Q: The target is plasmid stabilization protein from Pseudomonadota: MKIVFEPLARAEFIEAARWYAAEAGRIYAADFRNEVHRTLTMASEHPAMGTPANNNTRQLVVHRYPYSIVYRTASETLHVIAVAHHSRRPGYWVGRR

The starting nanobody, numbered sequentially, is: EVQLVESGGGLVQPGGSLTLSCAASGFTISGRINAWYRQAPGKKRELVAGILTSGDLLYMDSVKGRFTISRDNAKNSVYLQMNSLRAEDTAVYYCATLNPEGFKKAEVWGQGTLVTVSS

Predicted complex (target, then binder):
Amino acid sequence: MKIVFEPLARAEFIEAARWYAAEAGRIYAADFRNEVHRTLTMASEHPAMGTPANNNTRQLVVHRYPYSIVYRTASETLHVIAVAHHSRRPGYWVGRR
Amino acid sequence: EVQLVESGGGLVQPGGSLTLSCAASGFTISGRINAWYRQAPGKKRELVAGILTSGDLLYMDSVKGRFTISRDNAKNSVYLQMNSLRAEDTAVYYCATLNPEGFKKAEVWGQGTLVTVSS
């Protein structure tokens, strides 16, 4: 399944990785990126595995990190709607397509 | 008691080799980030090599091809094989286990082992 980051989700992913690099060191940033990619692979292979959420989306927790991948599938494509830190308001991304 | 203990440091000539060992007790190193850092006099502590939670390896550019990080889960130990040593590799080497779930609070650090590369 093809994986496409929506622009705001891409920005959230980049910002999160930059935050880990700055605040904790590059090994945490590298590990975070790896865990996000593993989560995306899981969602791509098993799209129904994620917990249902607002606006016909699903969520998977990024293992060992306080982030969830919010995604939606359409026509062989997995759309990443948000890379959501758990401290954000639930469903803050609902206005995103 | 949660502990990491480094060993294997010493004096070695340029071009020589050393194997550093890091034994963990009180917790299991598998499923965590395992790393070696070093600190030279007057410098900040820097990452040397790491094993990510995925098992993927990470090396600083100056040690690629010369250093190898490895892990033995049965012995609960992490190793750093250092080959083709240079004077610039002289530092105190620290073993660390990092856990993103606890962030800085869950980090376990060893006391360090000195490596001196001198002709």

A: All structures and outcomes here are computed predictions, and none comes from an experiment.

Q: The first trial is L58I/N99M. Binder L58 rests on target I27, while binder N99 grazes target Y28 and R64. What happens?

A: It ranks lower than the start, which remains the parent sequence. I58 still meets target I27 and M99 grazes only target Y28, while binder F103 and K104 lose target A24. CDR3 may shift, but neither change is isolated.

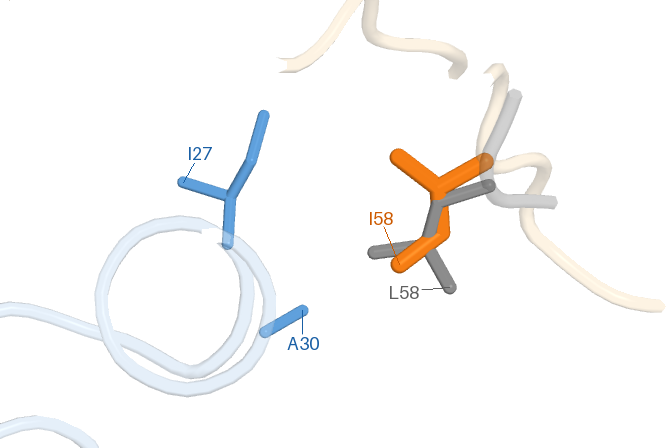
L58I beside target I27 and A30, with the old side chain gray, the new one orange and target residues blue. Each close-up shows one of several predicted models, with close polar atoms joined by dashes; only those that persist from model to model count as bonds in the text.

Q: What about E107I? Binder E107, in CDR3, hydrogen-bonds to target Y28.

A: Predicted affinity decreases sharply, and no reliable binding arrangement emerges. Isoleucine's side chain cannot make that bond, which may explain the loss.

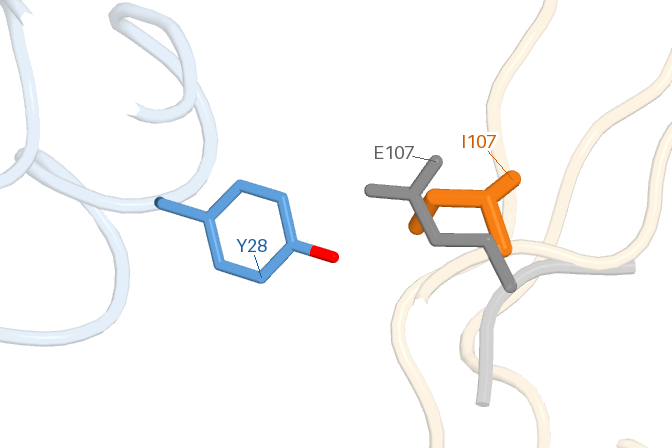
E107I overlaid on the parent's pose, near target Y28.

Q: And N99Q/E101P? Binder N99 makes only glancing contact, but E101 holds target R64 through packing, a salt bridge and a backbone hydrogen bond.

A: The pair is far inferior by the score, with an uncertain placement. Proline lacks both the charge and the backbone NH, a plausible cause, though N99Q may contribute.

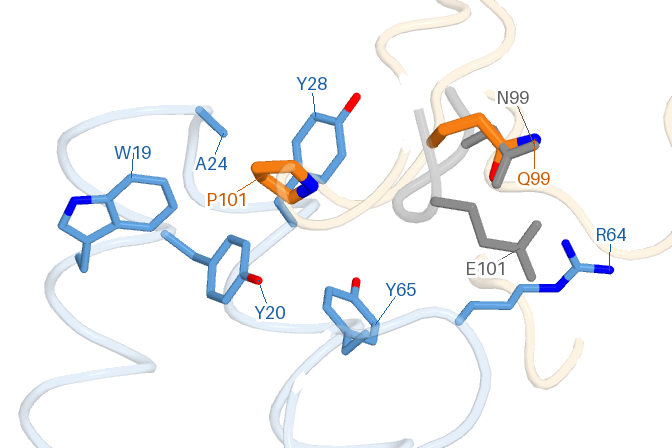
N99Q/E101P overlaid on the parent's pose, near target Y28, R64 and Y65.

Q: How does G31Y/E101Y fare? Both binder positions engage target R64, G31 through its backbone in CDR1.

A: It is expected to hurt. Y31 keeps its backbone bond, but Y101 merely lies against target R64. Losing the salt bridge and backbone bond at 101 probably matters.

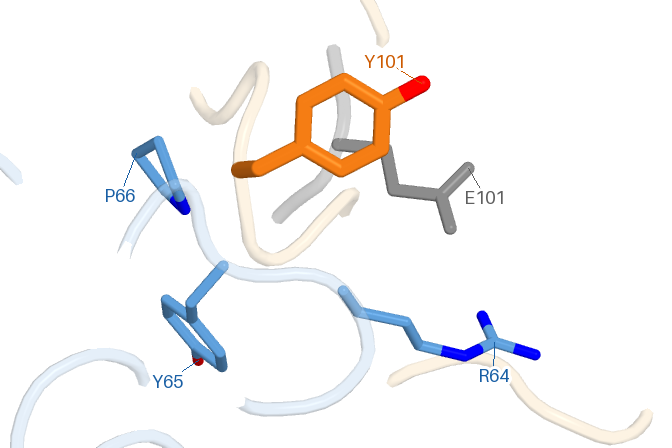
E101Y with target R64, Y65 and P66.

Q: Binder G50, in CDR2, just brushes target I27. What does G50M do?

A: It ranks far lower and yields no dependable complex. There may be no room for a long side chain here.

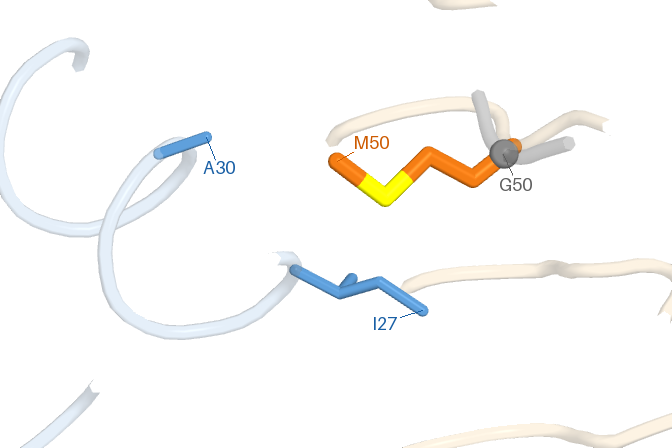
G50M with target I27 and A30.

Q: What of K104P, where the binder's CDR3 lysine leans on target A24?

A: Predicted affinity increases, making this the parent sequence. P104 has no lasting target contact. Binder M60 gains target R26, and binder F103 loses target Y20. The contacts don't clearly explain the gain; proline may steady the loop.

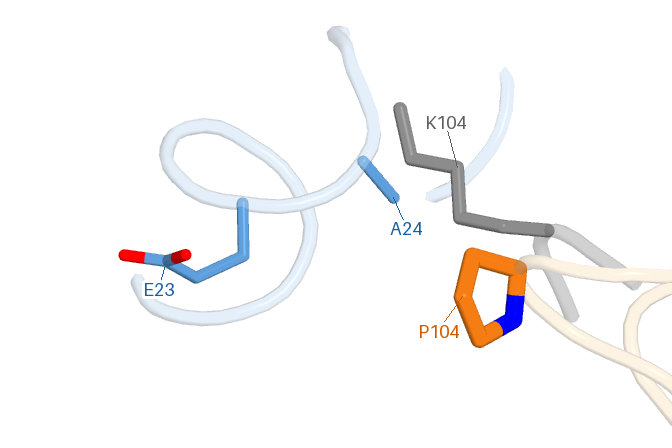
K104P with target E23 and A24.

Q: Next is I33F/D56L/E107P. Binder I33, in CDR1, sits against target I27 and D31, while binder D56 and E107 hydrogen-bond to target N34 and Y28, respectively.

A: This is expected to hurt greatly, and the binder cannot be placed reliably. Crowding at 33 or losing either hydrogen bond could be responsible.

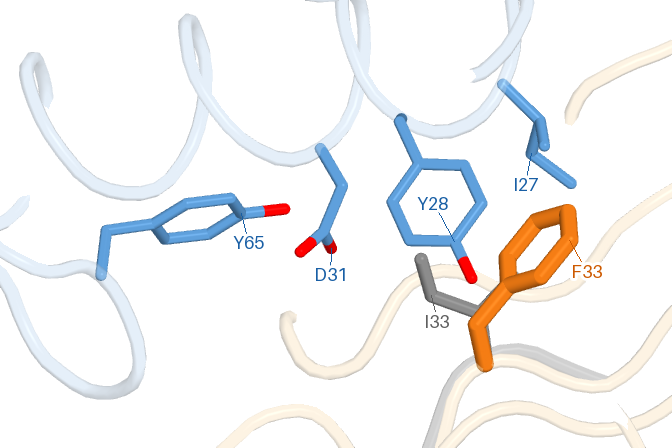
I33F overlaid on the parent's pose, near target I27, Y28 and D31.

Q: And E101D/A106S? Binder E101 now has packing and a salt bridge with target R64, while binder A106 has no persistent contact.

A: The pair is superior by the score and becomes the parent sequence. D101 keeps both interactions and regains the backbone bond; S106 stays unengaged. Binder T53 trades its hydrogen bond to target E35 for packing and stops packing against target D31. Binder M60 leaves target R26, and binder R32 nears the like-charged target R64. The backbone bond may help, but neither change earns sole credit.

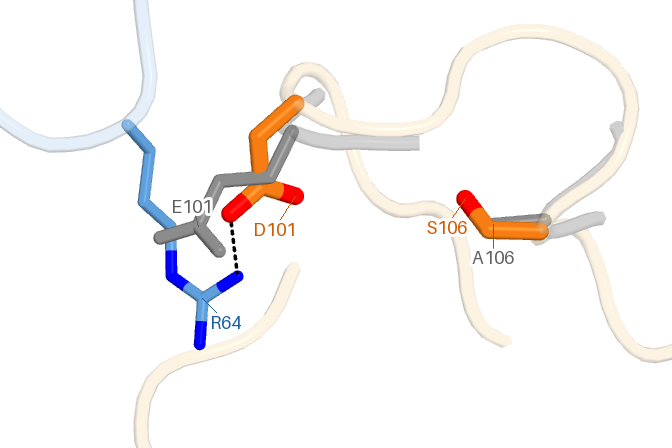
E101D/A106S with target R64.

Q: What about R32Y/S54Q/D56N? Binder R32 lies near target R64. In CDR2, S54 and D56 hydrogen-bond to target N34, and S54 also touches target R38.

A: It ranks higher and is carried forward. Y32 lies against target R64, plausibly replacing repulsion with aromatic packing. Q54 hydrogen-bonds to target E35 instead of N34 and contacts E35 and R38. N56 keeps the bond to target N34.

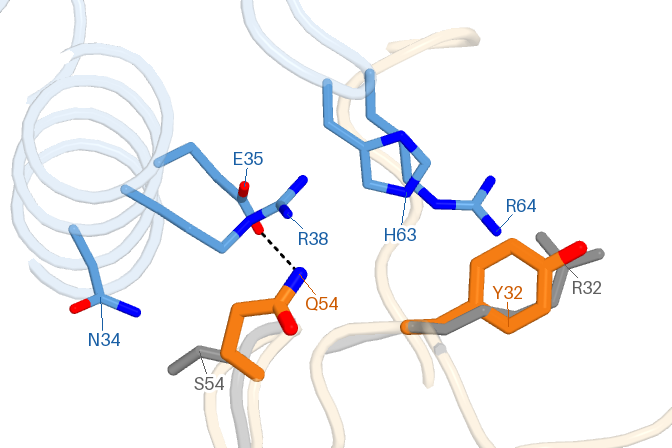
S54Q and R32Y with target N34, E35, R38 and R64.

Q: How does I33Y do, given that binder I33 nestles against target I27 and D31?

A: Predicted affinity decreases steeply, leaving no trustworthy pose. The aromatic ring is probably too bulky for a space that suits isoleucine.

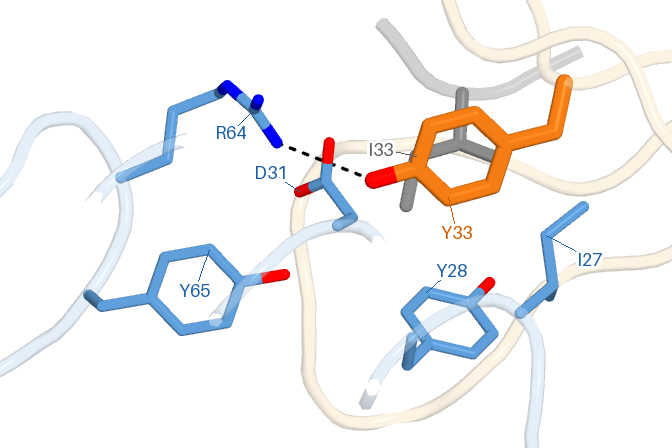
I33Y with target I27, Y28, D31 and Y65.

Q: N56D restores the binder's aspartate where asparagine hydrogen-bonds to target N34. What follows?

A: The ranking is essentially unchanged, and the parent sequence keeps N56. Aspartate makes the same bond, suggesting that the earlier triple's gain comes from R32Y, S54Q or both.

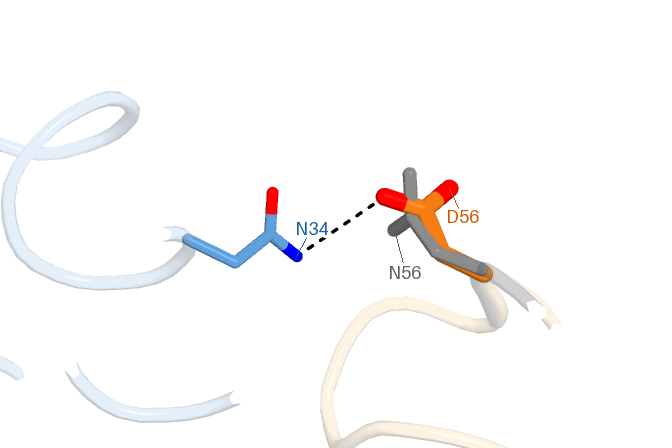
N56D with target N34.

Q: And D101E? Binder D101 currently has packing and a backbone bond with target R64.

A: It is expected to help, and joins the parent sequence. E101 keeps those contacts and adds a salt bridge, which aspartate makes in an earlier background but not here. The longer side chain may reach the arginine more easily.

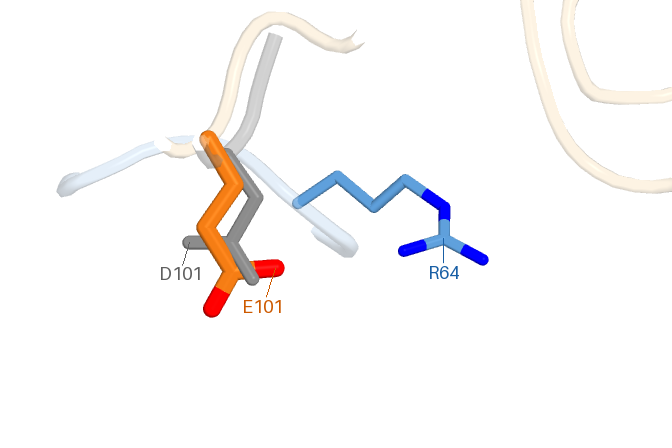
D101E with target R64.

Q: What does Y32R/P104K do? Binder Y32 rests on target R64, and binder P104 has no stable contact.

A: It ranks far lower. K104 touches target A24 and bonds to the backbone of target E23, but R32 holds nothing steadily. Among other shifts, binder P100 loses target Y28. Lost tyrosine packing, a looser loop or both may outweigh the added contacts.

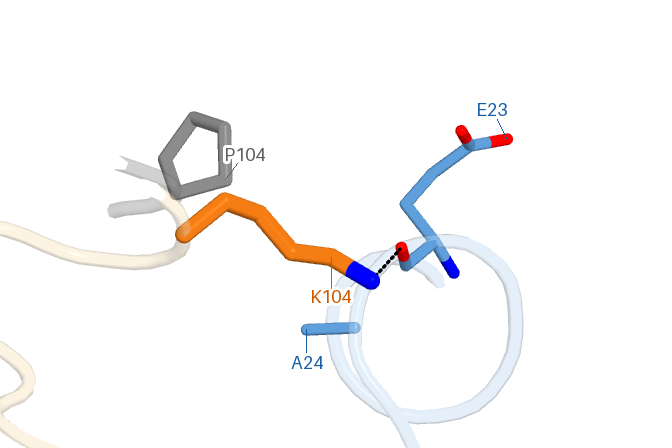
P104K with target E23 and A24.

Q: How about Y32R/Q54S/E101R? Binder Y32 and E101 engage target R64, and binder Q54 meets target E35 and R38.

A: By the score, it is far inferior. R32 disengages, S54 bonds to target N34 instead of E35, and R101 puts positive charge against target R64. Turning a salt bridge into repulsion is a likely contributor.

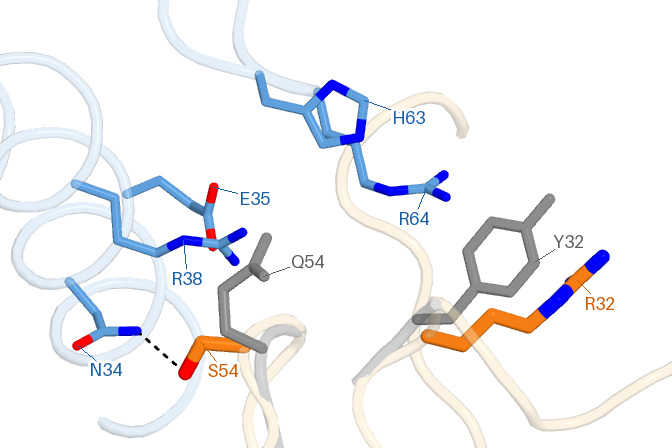
Q54S and Y32R with target N34, E35, R38 and R64.

Q: And I33R/E107M? Binder I33 contacts target I27 and D31, and binder E107 bonds to target Y28.

A: Predicted affinity decreases greatly, with no convincing docking. Arginine may fit poorly in a snug, partly nonpolar site, and methionine is a poor substitute for a hydrogen-bond acceptor.

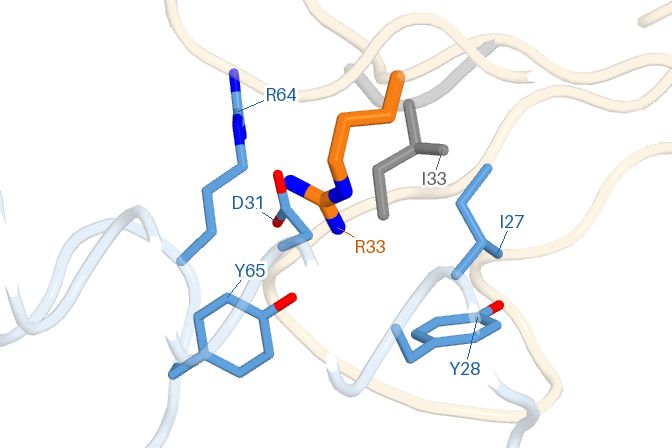
I33R overlaid on the parent's pose, near target I27, Y28 and D31.

Q: What happens with F103I? Binder F103, in CDR3, covers target A24 and Y28.

A: The variant ranks lower. I103 makes no consistent contact, probably because it lacks the ring's reach.

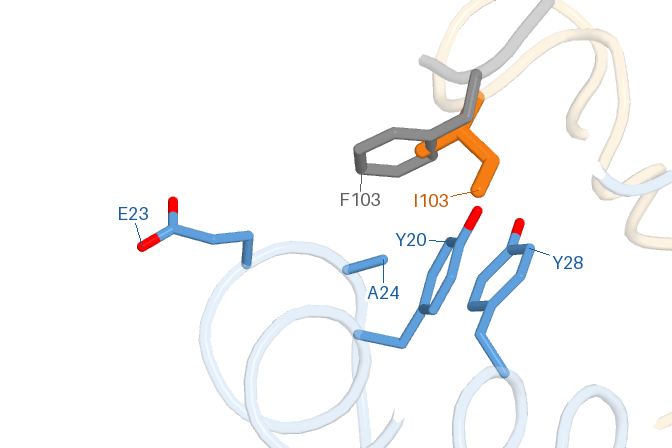
F103I with target Y20, E23, A24 and Y28.

Q: Which design is best overall?

A: The one carrying R32Y/S54Q/D56N/K104P/A106S, with glutamate back at 101. It ranks far higher than the start, and its interface is predicted with confidence.

Its sequence is: EVQLVESGGGLVQPGGSLTLSCAASGFTISGYINAWYRQAPGKKRELVAGILTQGNLLYMDSVKGRFTISRDNAKNSVYLQMNSLRAEDTAVYYCATLNPEGFPKSEVWGQGTLVTVSS

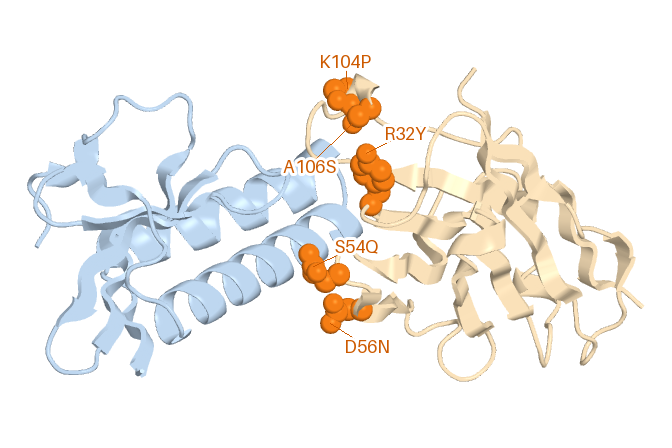
The whole final complex, with the target pale blue, the binder pale orange and side chains that differ from the start as orange spheres.

Q: What does this target want from a binder?

A: Around target R64, the predictions favor an acid at binder 101, preferably glutamate in the final background, with tyrosine at 32 and a backbone bond from 31. They favor nonpolar cover for target I27, from binder I33, L47, L52 and L58, and for target Y28, from binder L98, P100 and aromatic F103, with E107 accepting a hydrogen bond.

Target D31, E35 and N34 suit polar partners: binder T53, Q54 and either asparagine or aspartate at 56. Proline is favored at binder 104 despite making no steady contact.

The predictions disfavor bulk at binder 33 and 50, and isoleucine at 103 or 107. On evidence from combined changes only, they also argue against positive charge at 32 or 101, facing target R64.